The binding site on this target is a greasy patch ringed by positive charge. Leucines and a phenylalanine offer something to bury, but lysines crowd around them, and lysines prefer hydrogen bonds or acidic partners to bare hydrocarbon. A binder has to satisfy both. The target is the putative N-acetyltransferase YhbS from Marinilabilia salmonicolor, possibly one domain of it; the binder is a nanobody. Every structure and every binding effect described here is computed, and none has been measured.

Target sequence: MKGKEIKILQAKDADLKHILFVDKTVFGSNEKADLTARIIKDNAAQPVVTFLAFDDQTAVGYAIFANAEVDGWHQSDHVSILAPLAVIPEYKDSQVNKLLIEEGIKKLKQMGTEMVFTFGNPEYYKKFGFVPEAESFGFAPPATLTNESREKWMVQALTLKGLSKNVGSVVCSESMNKPEFWGL

Starting nanobody, the first parent sequence: EVQLVESGGGLVRAGGSLRLSCAASLRYTDDPGLEVGWFRQDPGKEREFVAAIFWSDGSTSYPDSVKGRFTISKDNARNAVYLQMNNLKPEDTAVYYCAVHMSDPDGYGSHYYWGQGTQVTVSS

Here is the predicted structure of the unmutated complex.
Amino acid sequence: MKGKEIKILQAKDADLKHILFVDKTVFGSNEKADLTARIIKDNAAQPVVTFLAFDDQTAVGYAIFANAEVDGWHQSDHVSILAPLAVIPEYKDSQVNKLLIEEGIKKLKQMGTEMVFTFGNPEYYKKFGFVPEAESFGFAPPATLTNESREKWMVQALTLKGLSKNVGSVVCSESMNKPEFWGL
Amino acid sequence: EVQLVESGGGLVRAGGSLRLSCAASLRYTDDPGLEVGWFRQDPGKEREFVAAIFWSDGSTSYPDSVKGRFTISKDNARNAVYLQMNNLKPEDTAVYYCAVHMSDPDGYGSHYYWGQGTQVTVSS
């Protein structure tokens, strides 16, 4: 019996081909991969932190944590959005998603990121400390998500300051402000 | 499981100073998310963030309401954090709580711990 060894690496510019491979494998088209590439290179979304998961030499998943802002906050106060998170179908029942999220959150804590947001299934993400209905805590989602189910927009604090009750709309880069980026 | 002991509260006249201390039983002090700080609370209101310091690099944060008047610092050897409060105003009257954010041993979970609080009263 061979144990599966998943290696998590923070992606660099040379690793873009691996991210695009995962996107094409998961979604079967170049359009999503092109959007992903634009976000990684978008100066307005910086800092962008991307993690790749490898099984041996094969990329099997990735996660992107992109900078966002909250209207009314100081520019020095940073928040992040976890989007996208993609894992090839053969690994959906493995721990690849978990490892990507965990390494990403550890990195955000190292960077002093105040909060992290995501959009997706509340039952899945609550295992990672995300709280659904972030808007009910005063954090309205990016404009492209305002017509979606409120429980899918989620948040967690990563700092003591992030625990303070602050309000404001989350503003992402224009690259992320596309319905097709969110699968809409 | 993290023990926090605040001290240094009391009664002071407006314009005066106080120094609060928090002794913390910290573990995993190489945790990049380890942060110690202060909140304050009036009765019947929500806790208000006052100051925080990251253990790893000593970087600090403050809200505008106290910036320039309050200074947070740490003592690595004693696992202690201090809040120097200058030019105190009646609006600063509150119970001040020490707080800690730390990761679980696996590095991604977030845990928040609170002290019992120390009263600061600023009279006119």
């Amino acid at each position: 019996m061979k144990g599966k060894e998943i290696k998590i690496l923070q992606a660099k510019d040379a690793d873009l081909k691996h991210i695009l491979f995962v996107d094409k494998t998961v979604f079967g088209s170049n359009e999503k991969a092109d959007l992903t590439a634009r976000i990684i290179k978008d100066n307005a979304a910086q800092p962008v932190v991307t993690f790749l998961a490898f099984d041996d030499q094969t990329a099997v998943g990735y996660a992107i944590f992109a900078n966002a802002e909250v209207d009314g906050w100081h520019q020095s106060d940073h928040v992040s959005i976890l989007a996208p998170l993609a894992v090839i179908p053969e690994y959906k029942d493995s721990q690849v998603n978990k490892l990507l999220i965990e390494e990403g959150i550890k990195k955000l804590k190292q960077m002093g990121t105040e909060m992290v947001f995501t959009f997706g299934n509340p039952e899945y993400y609550k295992k990672f400390g995300f709280v659904p209905e972030a808007e009910s805590f005063g954090f309205a989602p990016p404009a492209t998500l305002t017509n979606e189910s409120r429980e899918k927009w989620m948040v967690q604090a990563l700092t003591l300051k992030g625990l303070s009750k602050n309000v404001g709309s989350v503003v992402c880069s224009e690259s992320m402000n596309k319905p097709e980026f969110w699968g809409l | 499981e993290v023990q926090l002991v605040e001290s240094g509260g009391g009664l002071v006249r407006a314009g005066g100073s106080l120094r609060l201390s928090c002794a913390a039983s910290l573990r995993y002090t190489d945790d990049p998310g380890l942060e110690v700080g202060w909140f304050r609370q009036d009765p019947g209101k929500e806790r208000e963030f006052v100051a925080a310091i990251f253990w790893s690099d000593g970087s600090t944060s403050y809200p505008d309401s106290v910036k320039g008047r309050f200074t947070i610092s740490k003592d690595n050897a004693r696992n202690a954090v201090y809040l120097q409060m200058n030019n105190l105003k009646p609006e600063d009257t509150a119970v001040y709580y020490c707080a800690v954010h730390m990761s679980d041993p696996d590095g991604y979970g977030s845990h928040y711990y609170w002290g019992q609080g120390t009263q600061v009263t600023v009279s006119s």

Numbering runs sequentially along each chain. In the starting model, the binder's framework residue E46 forms a salt bridge with the target's K165, while F39, F49, A52 and A99 pack on the target's L160. CDR3 supplies most of the rest: S103 and S110 hydrogen-bond to the target's K109, Y108 packs on E102, I105 and F128, and Y112 reaches A157, L160 and L163.

## Candidate 1: S103L with Y108F

Computed S103L plus Y108F vs. the parent sequence: strongly negative for binding. Both changes are in CDR3. In the parent, S103 hydrogen-bonds to the target's K109, and Y108 packs on E102, I105 and F128 while its backbone also hydrogen-bonds to K109. The variant's modelled pose is too uncertain to read new contacts. Leucine cannot replace serine's hydrogen bond to a lysine, which may contribute, but the pair does not separate the two effects. The parent stays.

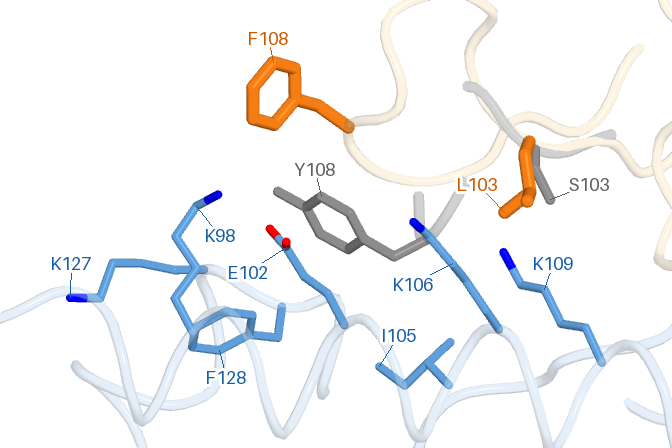
Y108F and S103L laid onto the earlier design's pose, old side chains gray, new ones orange and target residues blue, including E102, I105, K109 and F128. Here and below, any dashes link polar atoms that lie close in one sampled model; some don't hold up in repeat predictions, and the text doesn't count them.

## Candidate 2: Y108L

Binding-wise, the Y108L variant is predicted to be impaired. This CDR3 change stands alone, swapping an aromatic, partly polar side chain for a purely aliphatic one. The tyrosine's packing on the target's E102, I105 and F128 can no longer be placed with confidence. Leucine's lack of an aromatic ring may matter beside F128, though that is only an inference. The parent is kept.

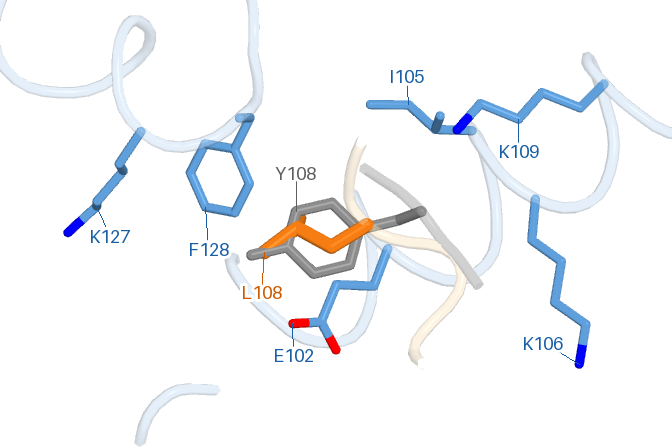
Y108L near target residues E102, I105, K106, K109, K127 and F128.

## Candidate 3: Y108S with Y112F

Predicted affinity class for Y108S plus Y112F: compromised. Y108 has the contacts already described. Y112, near the end of CDR3, packs on the target's L160 and L163, and its side chain hydrogen-bonds to the backbone of A157. Phenylalanine keeps the ring but loses the hydroxyl; serine at 108 is small and polar. The model gives no dependable pose, so the loss cannot be assigned to either change. The parent is retained.

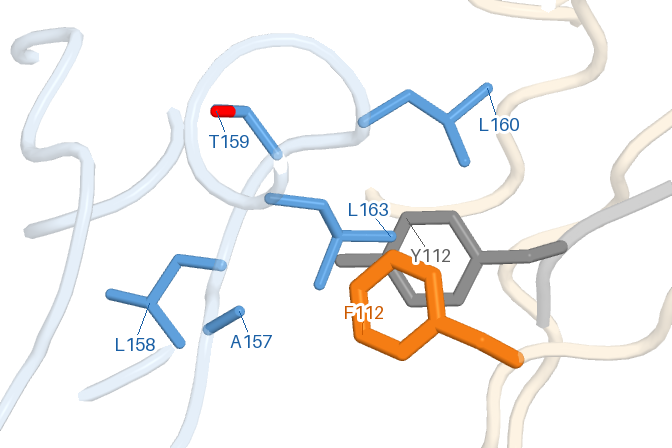
Y112F near target residues A157, L158, T159, L160 and L163.

## Candidate 4: G33F

My guess, from the prediction, is that G33F weakens binding considerably. G33 is in CDR1 and only grazes the target's K109. Phenylalanine adds a large aromatic side chain there, and the predicted complex loses its reliable placement. The added bulk may be hard to accommodate in this parent, but no readable contact confirms it. The parent remains as it was.

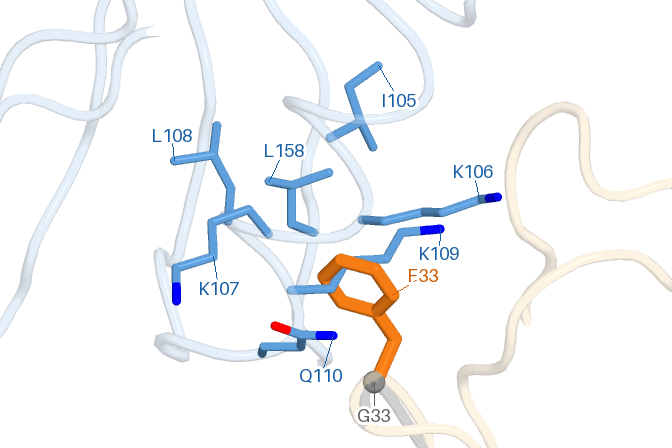
G33F laid onto the earlier design's pose, near target residues I105, K106, K109, Q110 and L158.

## Candidate 5: G37I

Computed G37I vs. the parent sequence: strongly negative for binding. G37, also in CDR1, makes only a marginal contact with the target's L160. Isoleucine is greasy, as is L160, yet matching character does not rescue the model, whose pose becomes unreliable. A plausible reading is that size matters more than polarity here. The parent carries on.

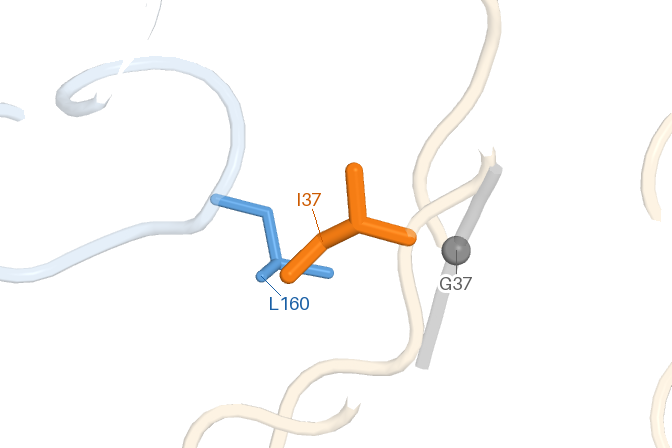
G37I laid onto the earlier design's pose, beside target residue L160.

## Candidate 6: V36A with S110D

Binding-wise, the V36A plus S110D variant is predicted to be badly impaired. V36, in CDR1, lightly touches the target's L160; S110, in CDR3, hydrogen-bonds to K109. Alanine trims a small contact, while aspartate puts a negative charge near a lysine, which ought to be attractive. The contacts therefore do not explain the result, and with no trustworthy pose neither change can be blamed. The parent is unchanged.

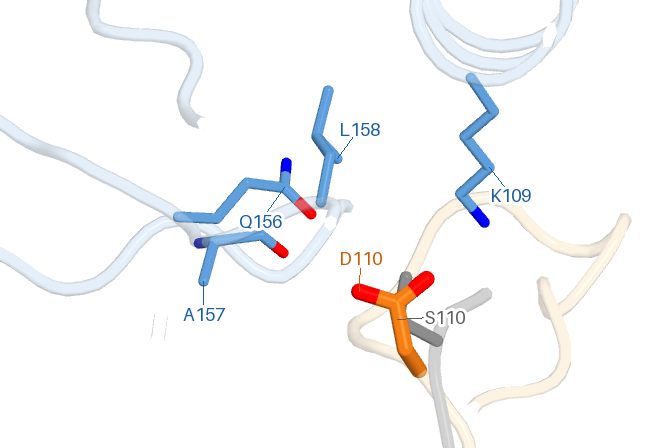
S110D laid onto the earlier design's pose, near target residues K109, Q156, A157 and L158.

## Candidate 7: P32Q with S103W

Predicted affinity class for P32Q plus S103W: severely compromised. P32, in CDR1, packs on the target's Q110, and S103 hydrogen-bonds to K109. The first change exchanges a compact ring for a flexible amide; the second replaces a small polar residue with a very large aromatic one. Tryptophan's bulk may disturb the CDR3 contact, but the edits were tested together and the pose is unclear. The parent holds.

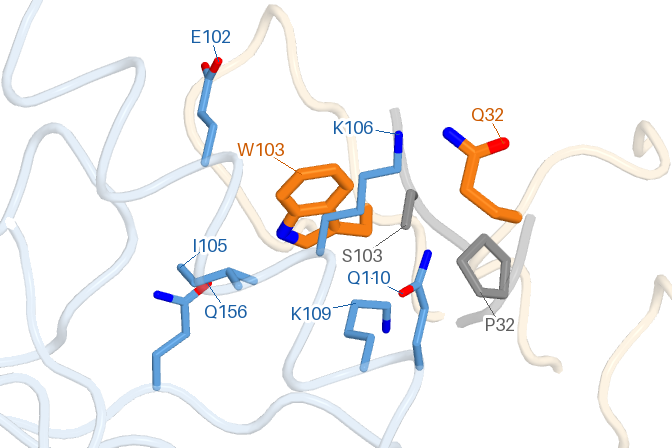
S103W and P32Q near target residues E102, I105, K106, K109, Q110 and Q156.

## Candidate 8: Y108G

My guess, from the prediction, is that Y108G leaves binding about unchanged. The whole CDR3 side chain disappears. Its packing on the target's E102, I105 and F128 goes, as does the backbone hydrogen bond to K109, leaving slight contact with I105 and K109. Elsewhere, the binder's D64 loses its hydrogen bond to H74. So many losses with so little effect suggest that the tyrosine's contacts are not decisive, although they do not explain why leucine fared worse. The parent is not replaced.

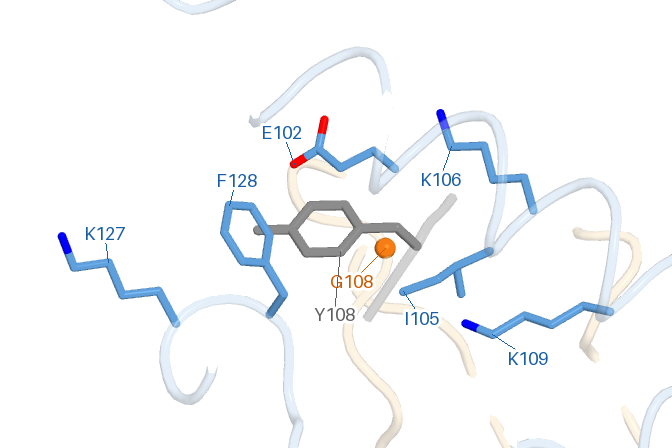
Y108G near target residues E102, I105, K106, K109, K127 and F128.

## Candidate 9: Y112W

Computed Y112W vs. the parent sequence: strongly negative for binding. Y112 packs on the target's L160 and L163 and hydrogen-bonds to the backbone of A157. Tryptophan is still aromatic, but larger, and the model no longer settles on a reliable pose. The pocket may have no space for the extra size. The parent stays in place.

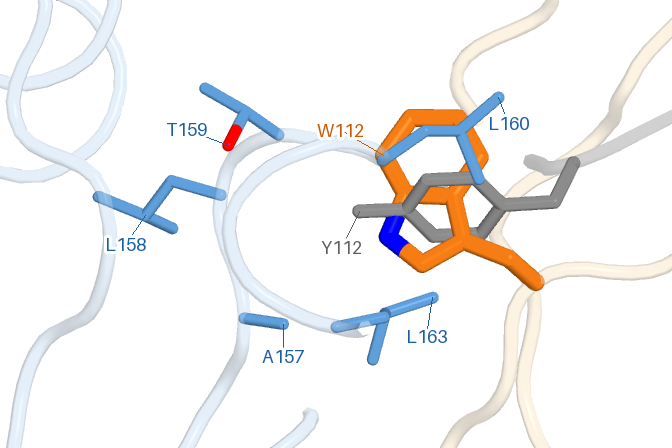
Y112W near target residues A157, L158, T159, L160 and L163.

## Candidate 10: G109R with Y112F

Binding-wise, the G109R plus Y112F variant is predicted to be greatly improved. Both changes are in CDR3. G109 gives up a backbone hydrogen bond to the target's K109; in its place, the arginine side chain hydrogen-bonds to the backbone of K127 and packs on G129. F112 loses the tyrosine's hydrogen bond to A157 but now packs on A157, T159, L160 and L163. The new contacts fit the gain, though its split between the two changes is unknown. Both are carried forward in a new parent sequence.

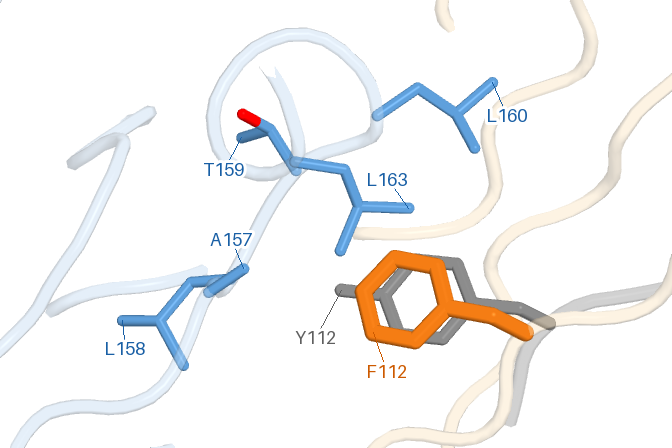
Y112F near target residues A157, L158, T159, L160 and L163.

## Candidate 11: V36M with G107T

Predicted affinity class for V36M plus G107T: improved. M36, in CDR1, touches the target's L160 as lightly as valine did. In CDR3, G107 merely brushed K106 and K109, whereas T107 packs on E102. Nearby, H101 gains packing on L158 and Y108 a hydrogen bond to K106, while D106 loses its backbone hydrogen bond to K106. The visible gains lie mostly in CDR3, but the pair is not separated. Both changes join the parent.

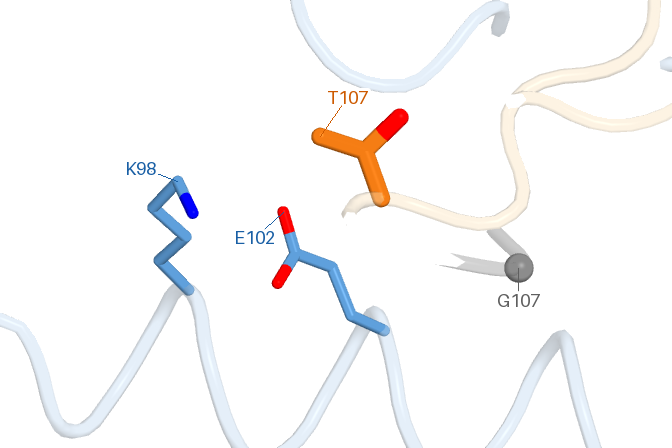
G107T with the old binder laid onto the new pose, near target residues K98 and E102.

## Candidate 12: R109S with S110D

My guess, from the prediction, is that R109S plus S110D weakens binding greatly. In this parent, R109 packs on the target's G129 and S110 hydrogen-bonds to K109. Serine is too short to replace arginine's reach, a likely part of the loss. Aspartate should again suit a lysine on charge alone, so its role stays unexplained, and the pose is not dependable. The parent keeps R109 and S110.

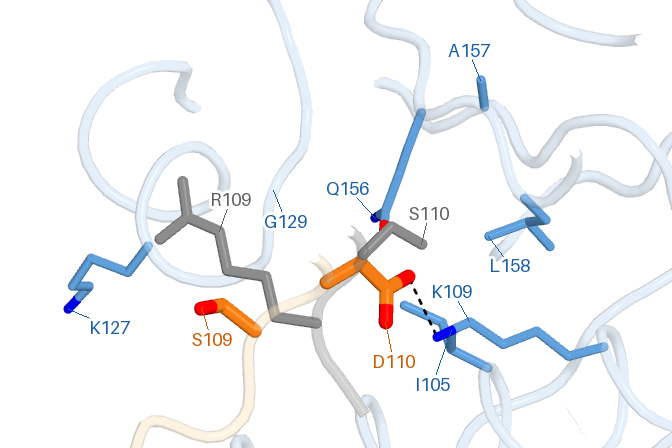
S110D and R109S near target residues I105, K109, K127, G129, Q156, A157 and L158.

## Candidate 13: G33F

Computed G33F vs. the current parent sequence: positive for binding. This repeats candidate 4's CDR1 change in a different background. Here F33 packs on the target's K109 and Q110, where glycine only grazed K109. In exchange, P32 loses its packing on Q110 and Y108 its packing on E102. The larger surface of phenylalanine probably helps, but the contacts do not show why the earlier background rejected it. F33 enters the parent.

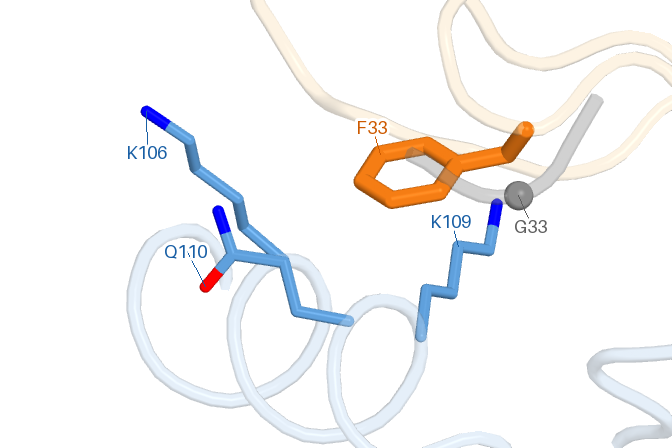
G33F near target residues K106, K109 and Q110.

## Candidate 14: G37S

Binding-wise, the G37S variant is predicted to be badly impaired. G37 still sits lightly against the target's L160, and serine is among the smallest replacements available. Even so, confidence in the pose collapses. Together with G37I, this suggests that this CDR1 position tolerates no side chain, whether polar or greasy. The parent keeps its glycine.

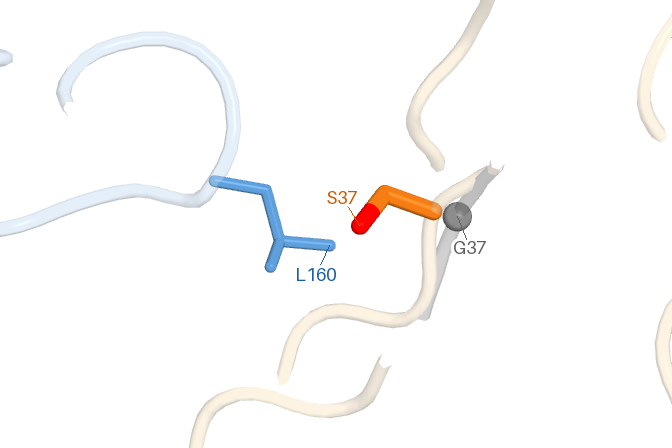
G37S laid onto the earlier design's pose, beside target residue L160.

## Candidate 15: T107L with Y108F

Predicted affinity class for T107L plus Y108F: compromised. T107 packs on the target's E102; Y108 packs on K106, hydrogen-bonds to it, and makes a backbone hydrogen bond to K109. In the variant, L107 packs on K106 and its backbone bonds to K109, while F108 packs on E102 and I105. Phenylalanine cannot supply tyrosine's side-chain hydrogen bond to K106, a plausible cost, though the pair is not separated. The parent stands.

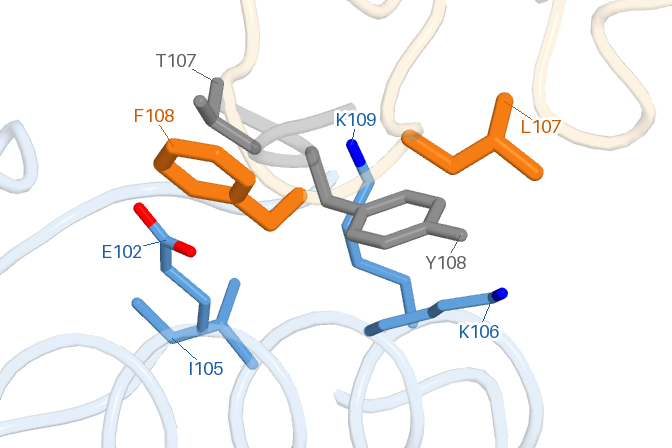
Y108F and T107L near target residues E102, I105, K106 and K109.

## Candidate 16: M36Y

My guess, from the prediction, is that M36Y leaves binding about unchanged. In CDR1, Y36 touches the target's L160 as faintly as M36 did. Elsewhere, E46 loses its packing on K165. With so little contact at position 36, a near-neutral result is unsurprising. The parent keeps M36.

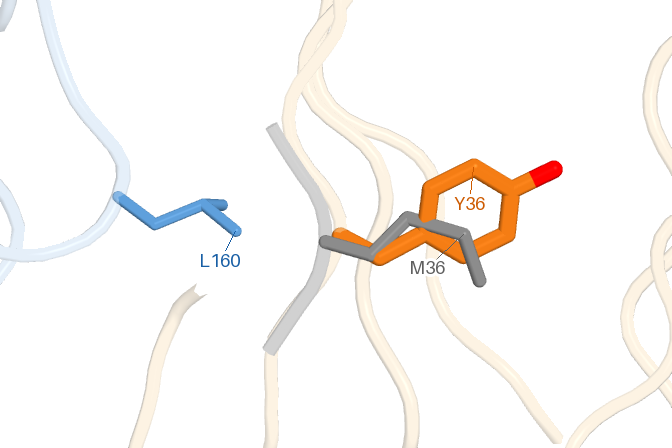
M36Y beside target residue L160.

## The design that stands

The overall best is the parent from candidate 13, carrying G33F, V36M, G107T, G109R and Y112F. It is predicted to bind far better than the starting nanobody, with a confidently modelled interface.

Final nanobody sequence: EVQLVESGGGLVRAGGSLRLSCAASLRYTDDPFLEMGWFRQDPGKEREFVAAIFWSDGSTSYPDSVKGRFTISKDNARNAVYLQMNNLKPEDTAVYYCAVHMSDPDTYRSHFYWGQGTQVTVSS

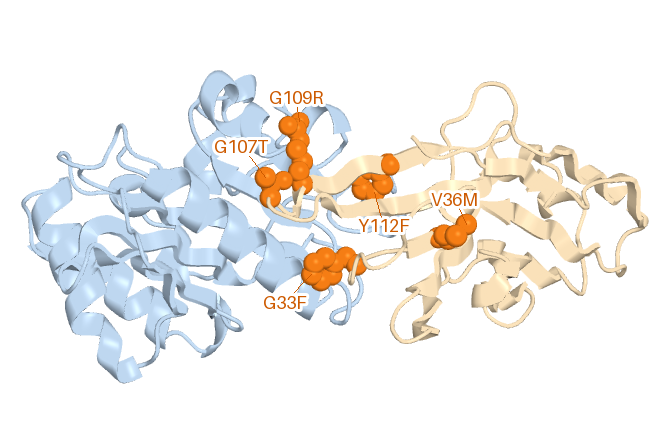
The whole final complex, target pale blue and binder pale orange, with side chains that differ from the start shown as orange spheres.

## What this target wants from a binder

The predictions favor a greasy core with polar contacts around it. Around the target's L160 and L163, position 112 favors a phenylalanine: tryptophan was much worse, and phenylalanine succeeded beside R109 but not beside S108. F39, F49, A52 and A99 also line L160 but were never varied. Position 37 favors glycine, since both serine and isoleucine failed there.

Toward the lysines, small polar residues at 103 and 110 keep hydrogen bonds to K109. Replacing either always came with a large predicted loss, but always alongside another change, so the case is suggestive. E46, untested, pairs its negative charge with K165. Arginine at 109 reaches the backbone of K127, and threonine at 107 packs on E102; both arrived in pairs, so their separate worth is unproven.

Position 33 favors phenylalanine only in the later background. Position 108 is less clear: glycine matched tyrosine in the original parent, leucine did worse, and phenylalanine and serine were tried only in losing pairs. Position 36 accepts methionine or tyrosine about equally. The main things to avoid are any side chain at 37, extra bulk at 112, and the assumption that an acid near a lysine must help.